Mutating a nanobody against a RelE/ParE family toxin

The starting design was a 123-residue nanobody (VHH) that sat mainly against the helices of a type II toxin-antitoxin system RelE/ParE family toxin from Flavobacteriia. All structures and binding outcomes here came from computational prediction, and none was measured.

Target sequence: MKSFSIRVLKSAVADLDEAYEYYTDINPKLGERFIKIVNATINDLKKYPYYQIRYDSFRMKVINKFPYVIHYTLDEKKQIVFIYGIRNSYQNPKKYPKV

Starting nanobody: QVQLVESGGGLVQAGGSLRLSCAASGADVFIFTYTWFRQAPGKEREFVAAVRTIDGSTTYLPSVKGRFTISRDNAKNTVYLQMSSLKPEDTAVYYCGGRLGFSLRPDGERYYWGQGTQVTVSS

Structure prediction before any mutation:
């Protein structure tokens, strides 16, 4: 029944641009597939954002078939998902998003 | 499925202004690019302006930059093309289009088109 609103922070937009450019440079169709799966993953979070907290107040959602993870926080009272980062799965945790 | 419906076309004198609207409906898309194209009789369809939903960034055909402004109202799911300082050369059918992702090309993957709205600029 409940559906969250999505707010994509500037840091996550920058991450997305970087990842999209990376895959598109390999193959334009790969860039398109990446975007399609990221969009679908955000839609899933809109419906069910209650994945385990992993560090601080952040939750993580794996992007299927790509080595990328959405880093987000959840405001249950306001029904908002804040997407802070779209980061490589092997990124050094010291570089993870901070509130 | 995304559906796009244009409105706001008409007849206007050179130097005048006109605002086109493109109402979008269908599935939620967070990484989507809306594009205005135009086509004059006997010419190829031409890119005019684009806006991406993720951050509102825009791209313009050089000949319309400074005269046309593309914008989006997220609450209404509506894309606008504000046209000012109109010239007879701007006469065309204007089409709203769009796709998932950031590509401005209307080929390849599924691309959504409106039906078009006529803009006529009289001298």
């Amino acid at each position: 029944m409940k559906s969250f609103s999505i707010r994509v922070l500037k840091s996550a937009v920058a991450d997305l641009d970087e990842a999209y450019e990376y895959y598109t440079d390999i193959n334009p169709k790969l860039g398109e597939r990446f975007i399609k799966i990221v969009n679908a993953t955000i839609n899933d979070l809109k419906k069910y954002p209650y994945y385990q907290i992993r560090y601080d107040s952040f939750r993580m959602k794996v992007i299927n078939k790509f080595p990328y993870v959405i880093h987000y926080t959840l405001d249950e009272k306001k029904q908002i998902v804040f997407i802070y980062g779209i980061r490589n799965s092997y990124q050094n945790p010291k570089k993870y998003p901070k509130v | 499925q995304v559906q796009l419906v244009e409105s706001g076309g008409g007849l206007v004198q050179a130097g005048g202004s006109l605002r086109l609207s493109c109402a979008a409906s269908g599935a939620d898309v967070f990484i989507f690019t809306y594009t205005w194209f135009r086509q004059a009789p006997g010419k190829e369809r031409e890119f005019v302006a684009a806006v991406r939903t993720i951050d509102g960034s825009t791209t313009y055909l050089p000949s319309v930059k400074g005269r046309f402004t593309i914008s989006r109202d997220n609450a209404k799911n509506t894309v606008y093309l504000q046209m000012s300082s109109l010239k007879p050369e701007d006469t065309a059918v204007y089409y709203c289009g769009g796709r998932l992702g950031f590509s401005l090309r209307p080929d390849g993957e599924r691309y959504y088109w409106g039906q078009g709205t006529q803009v006529t600029v009289s001298s």

Numbering runs sequentially along each chain, with no antibody scheme. In the nanobody's CDR1, F30 lay against target I6, I42, N43 and K46, and I31 against target L16, I35, V38 and N39. Both made backbone hydrogen bonds to N39, while their neighbour D28 made one to target N43 and paired with K46. In CDR2, R52 formed a salt bridge with target D17, I54 touched target V8 and V13, and D55 also touched V13. In CDR3, R99 paired with target E32, L100 rested on target N39, and F102 met target L16 and Y20.

Each mutant was made from the best design so far, the incumbent, and compared with it. Mutations always refer to the nanobody.

1. I31L changed the CDR1 residue that sat against target L16, I35, V38 and N39. Adding it was predicted to make binding no different, and the starting design stayed the incumbent. Leucine kept the same partners and the backbone hydrogen bond, though nanobody F30 lost touch with target N43. This greasy patch apparently accepted either isomer.

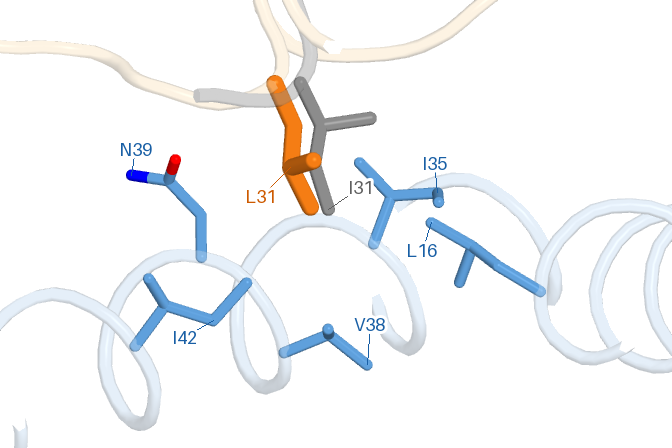
I31L beside target L16, I35, V38, N39 and I42, with the old side chain in gray, the new one in orange and target residues in blue. These views use one predicted model apiece and draw its polar contacts as dashes; a bond that most other predictions lack is treated as absent in the text.

2. D55V replaced the CDR2 aspartate that touched target V13. In terms of predicted binding, this made the binder far inferior to the incumbent. No reliable pose emerged. Valine next to valine sounds reasonable, but the aspartate's polarity may have mattered for the shape or solvation of the loop.

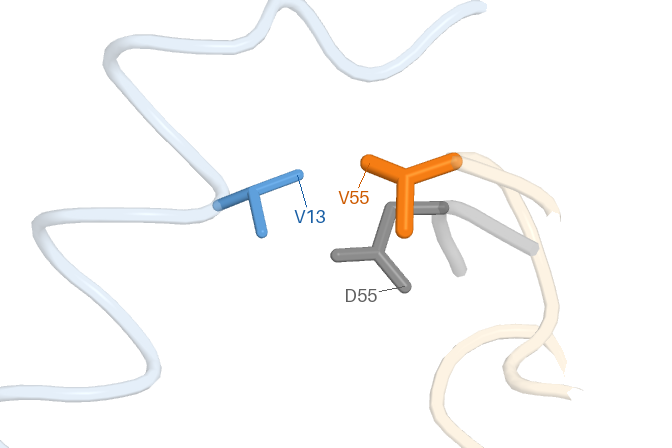
D55V beside target V13.

3. R52K altered the CDR2 side of the salt bridge to target D17. After it, the binder was predicted to bind more loosely. Lysine held no lasting contact, and nanobody F30 came away from target N43 and K46. Positive charge alone seemed insufficient, perhaps because arginine reaches farther and can grip a carboxylate with two nitrogens.

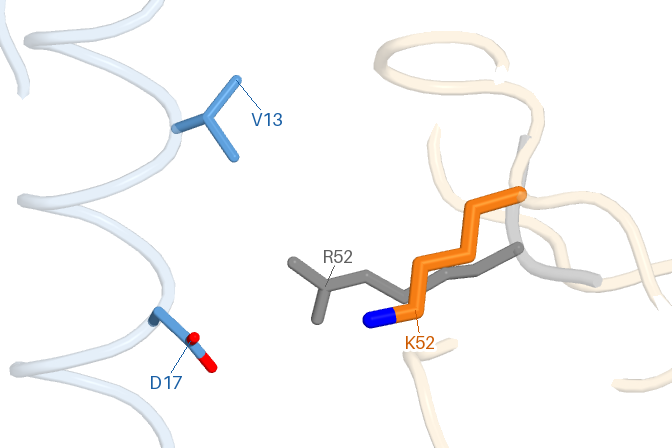
R52K with target V13 and D17.

4. E109K reversed the charge of a CDR3 residue that had no stable contact with the target. The predicted effect was weaker binding. Lysine found no partner either, yet the pose shifted. Nanobody R99 gained a salt bridge to target E21 and L100 reached target Y20, while D28 lost its pairing with target K46. Nanobody F30 left target I6 and traded its hydrogen bond to N39 for simple packing. The effect was probably indirect, through loop shape or overall charge.

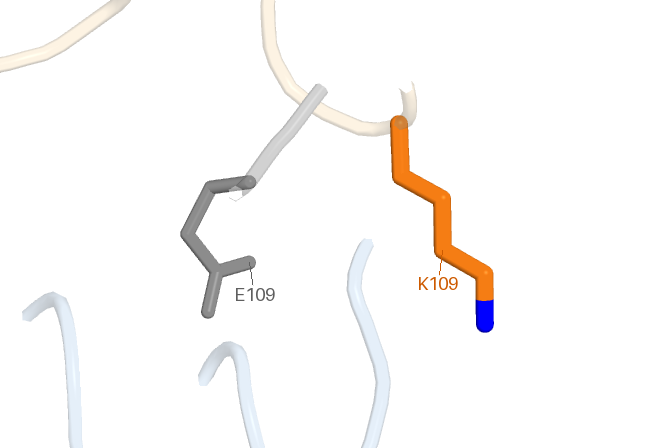
E109K in an overlay of the two binders, with no target residue near enough to draw.

5. F102L trimmed the CDR3 aromatic that lay against target L16 and Y20. It was expected to make binding tighter, and this mutant became the incumbent. Leucine kept both partners and added target I35. Elsewhere, nanobody Y111 reached target E32, and F30 gained target V8 while giving up N43, K46 and its hydrogen bond to N39. A smaller, branched side chain may have fitted between the helices better than a flat ring.

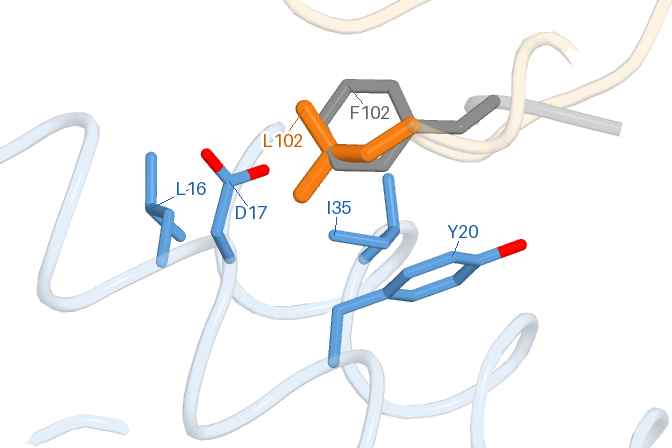
F102L among target L16, D17, Y20 and I35.

6. I54Y put a large aromatic in CDR2, where isoleucine now touched target V8, V13 and L16. In terms of computed binding, it left the mutant well below the incumbent. The model could not place it with confidence. Tyrosine was probably too bulky, or its hydroxyl too polar, for this small aliphatic patch.

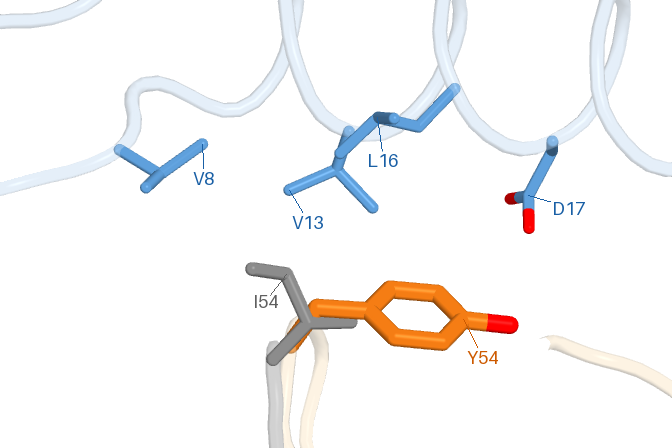
I54Y overlaid on the incumbent's pose, with target V8, V13, L16 and D17.

7. I54S put a small polar residue against the same target V8, V13 and L16. Afterwards, the binder was expected to bind much more loosely. Again there was no trustworthy pose. Serine would leave most of the patch uncovered, so together with the tyrosine result this suggested a need for a medium-sized hydrophobe.

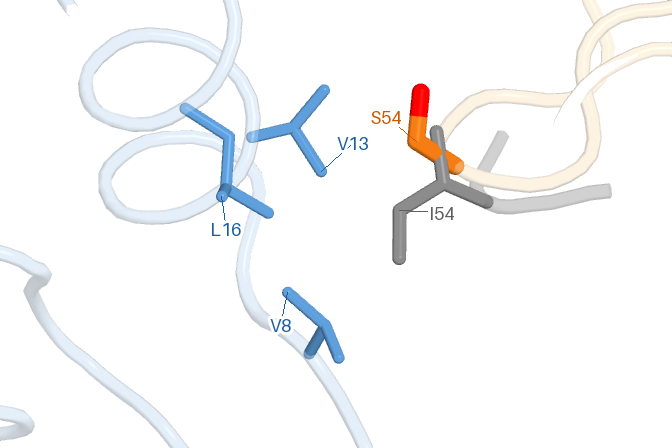
I54S overlaid on the incumbent's pose, with target V8, V13 and L16.

8. L102D made an acid of the CDR3 leucine lying among target L16, Y20 and I35. The modelled effect was far weaker binding. No dependable pose was found. Aspartate resembles leucine in shape, but burying its charge is costly, and target D17 and E21 nearby may have repelled it too.

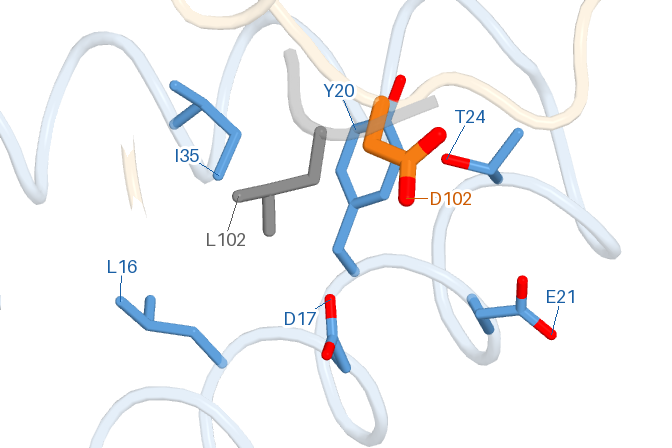
L102D overlaid on the incumbent's pose, with target L16, D17, Y20, E21, T24 and I35.

9. R52M swapped the arginine paired with target D17 for a long, neutral side chain. Adding it was predicted to weaken binding greatly. The model settled on no convincing arrangement. Methionine offered length without charge and lysine had offered charge without the guanidinium group, so this site seemed to want arginine specifically.

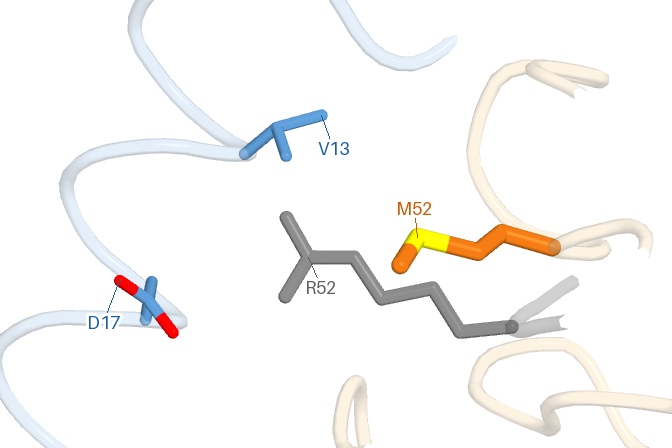
R52M with target V13 and D17.

10. L100F enlarged a CDR3 residue that in the incumbent rested on target E32 and K36. It made the binder much inferior in predicted binding. The ring moved onto target I35. Nanobody L102 slid from target L16 to D17, R52 lost its salt bridge, and D55 left target V13. The extra bulk may have pushed the neighbouring contacts out of register.

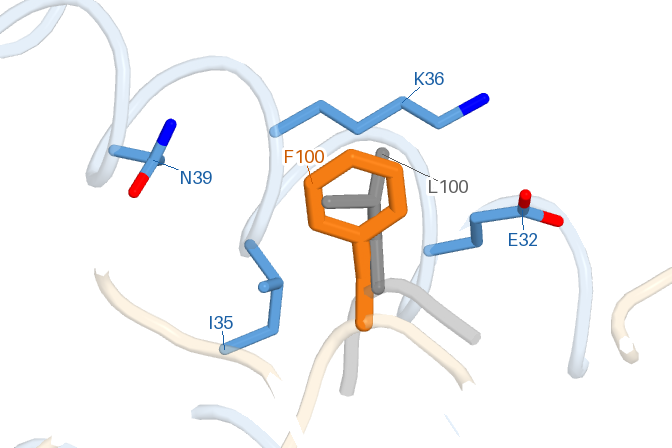
L100F near target E32, I35, K36 and N39.

11. L100P put proline in place of that same leucine on target E32 and K36. After this mutation the binder was predicted to bind tighter, and it became the incumbent, still carrying F102L. Proline only grazed target I35, while nanobody D28 gained a backbone hydrogen bond to target N39. Extensive packing here looked unnecessary, and a compact residue that stiffens the loop may have helped its neighbours seat.

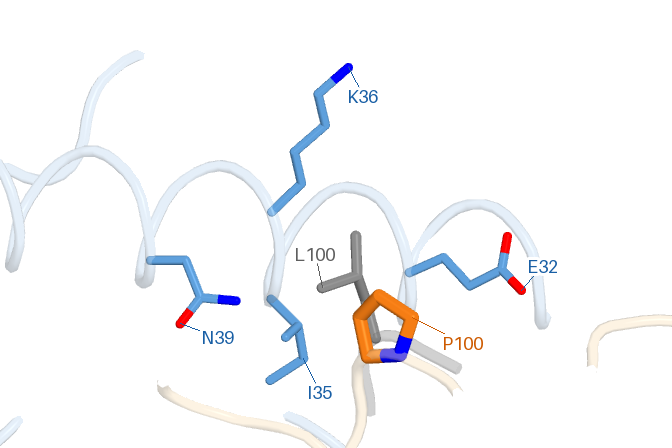
L100P near target E32, I35, K36 and N39.

12. S103G removed a CDR3 side chain that just brushed target Y20. The computed effect was much weaker binding. Glycine still brushed Y20, but nanobody L102 picked up target D17 and D28 lost its hydrogen bond to target N39. These modest changes hardly explained so large a drop. Glycine may have disturbed the loop's preferred shape.

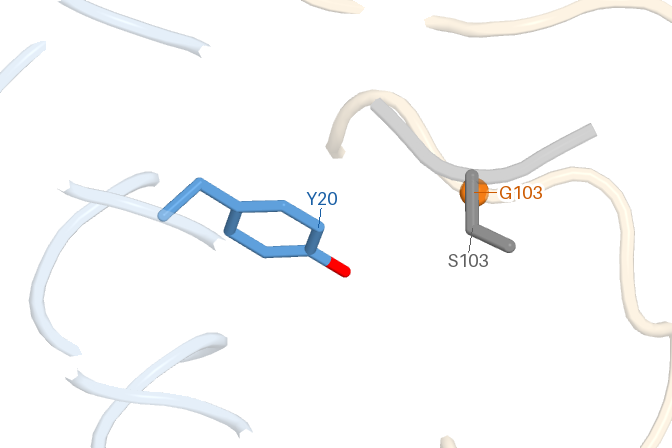
S103G beside target Y20.

13. D28S and L102E came together. CDR1's D28 had bonded through its backbone to target N39, and CDR3's L102 had sat among target L16, Y20 and I35. The pair was expected to make binding far weaker. The nanobody took a different pose, with S28 making no persistent contact and E102 pairing with target K10 and touching V13. The acid at 102 was a plausible cause, given L102D, but neither mutation here was tested alone.

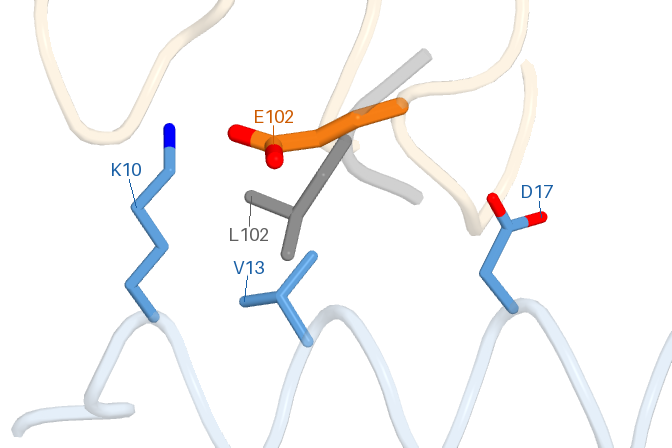
L102E in an overlay of the two binders, with target K10, V13 and D17.

14. F30D replaced the CDR1 ring that covered target I6, V8 and I42. For modelled binding, this put the mutant far behind the incumbent. The pose shifted, leaving aspartate in only glancing contact with target K36. Nanobody D28 and I31 lost their hydrogen bonds to target N39, and I54 left target V13 and gained I42. The ring had probably anchored CDR1 on a nonpolar surface that offered nothing to a charge.

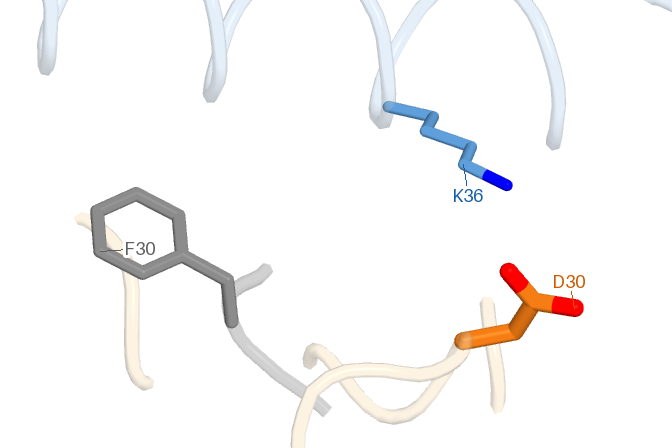
F30D in an overlay of the two binders, with target K36.

15. G101S and R110K were made together in CDR3. G101 had lightly touched target Y20 and I35, while R110 had leaned on target P28 and paired with E32. With both, the binder was expected to bind tighter, and this mutant became the incumbent. S101 made a hydrogen bond to target Y20, and K110 had no regular partner. The new bond was a tempting explanation, but credit could not be divided between the mutations. The salt bridge from position 110 was apparently dispensable in this combination.

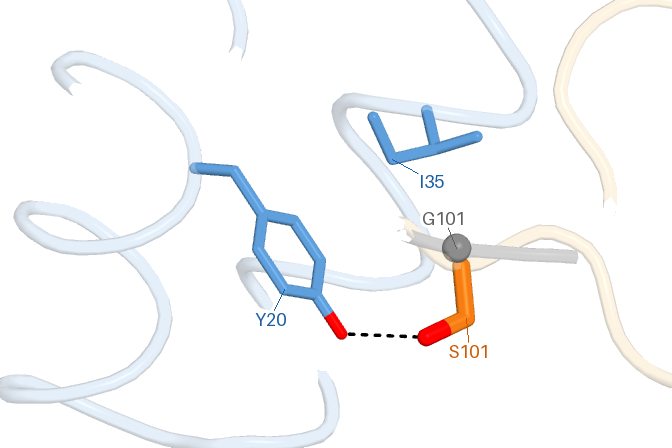
G101S with target Y20 and I35.

16. D55L put a larger hydrophobe where the CDR2 aspartate met target V13. The predicted effect was considerably weaker binding. Leucine still touched V13, but nanobody I54 lost target V8. As with valine, added grease did not pay, which hinted that the aspartate did more for the loop than its contact with the target showed.

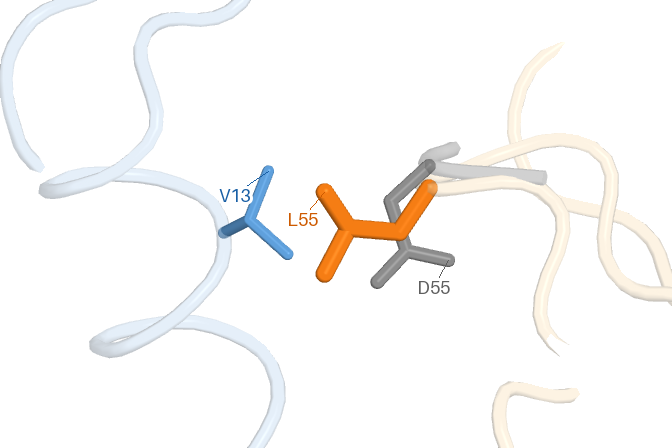
D55L beside target V13.

17. R52K and D55I changed both the salt bridge to target D17 and the contact with target V13. Adding them was predicted to make binding much weaker. K52 again had no lasting partner, while I55 lay against V13 and D17. In CDR1, D28 gained packing on target N39 and A27 lost a backbone hydrogen bond to target N43. Both mutations could have contributed, since lysine at 52 and hydrophobes at 55 had each fared poorly before.

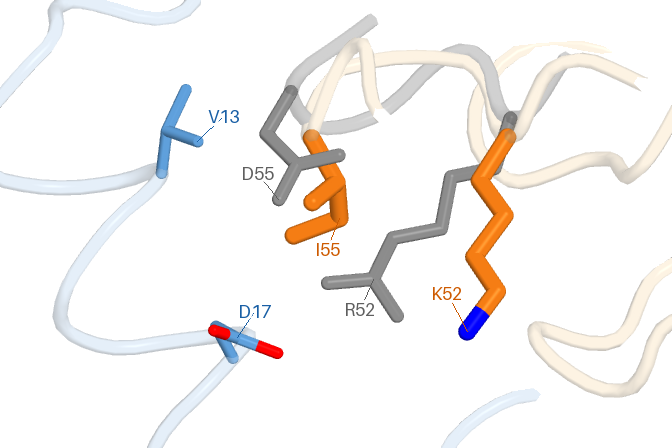
R52K and D55I in an overlay of the two binders, with target V13 and D17.

18. S103P constrained the CDR3 backbone where serine skimmed target Y20. In terms of expected binding, it made the binder far inferior to the incumbent. Proline pressed more fully on Y20, and nanobody F30 regained its hydrogen bond to target N39. However, A27 and D28 lost theirs to target N43 and N39, and P100 left target K36. Since glycine had also done badly, the loop may have depended on serine's hydroxyl or backbone preferences.

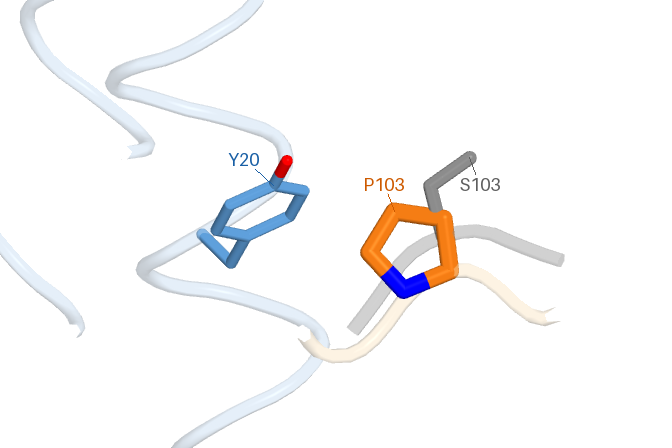
S103P beside target Y20.

The best design overall was mutant 15, carrying L100P, G101S, F102L and R110K, all in CDR3. It was predicted to bind far better than the starting design, with a confidently modelled interface.

Final nanobody: QVQLVESGGGLVQAGGSLRLSCAASGADVFIFTYTWFRQAPGKEREFVAAVRTIDGSTTYLPSVKGRFTISRDNAKNTVYLQMSSLKPEDTAVYYCGGRPSLSLRPDGEKYYWGQGTQVTVSS

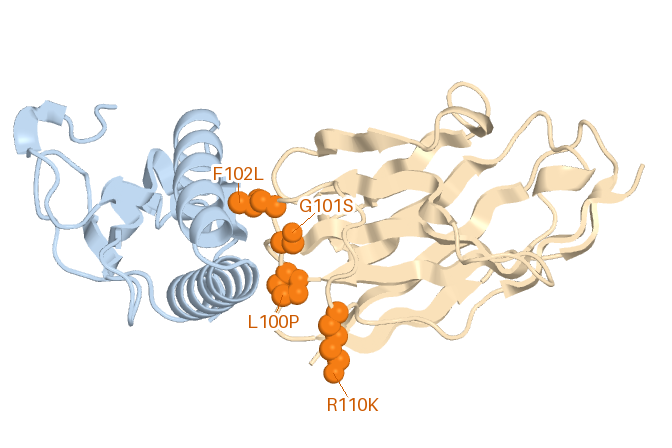
The whole final complex, with the target in pale blue, the nanobody in pale orange and the side chains that differ from the start as orange spheres.

For this target, the predictions favored covering a continuous nonpolar surface with well-fitted hydrophobes. That meant nanobody F30 on target I6, V8 and I42, isoleucine or leucine at 31 on target L16, I35 and V38, I54 on target V8, V13 and L16, and leucine in preference to phenylalanine at 102 on target L16, Y20 and I35. Around that core they favored R52 paired with target D17, aspartate at 55, and CDR1 backbone hydrogen bonds to target N39 and N43. In CDR3 they favored a compact proline at 100, serine at 103 and, as a pair, K110 with an S101 bonded to target Y20.

The predictions argued against acids at 30 or 102, tyrosine or serine at 54, lysine or methionine at 52, and aliphatic residues at 55. They also disfavored a bulky ring at 100, glycine or proline at 103, and charge reversal at 109, even though that last position made no steady contact with the target.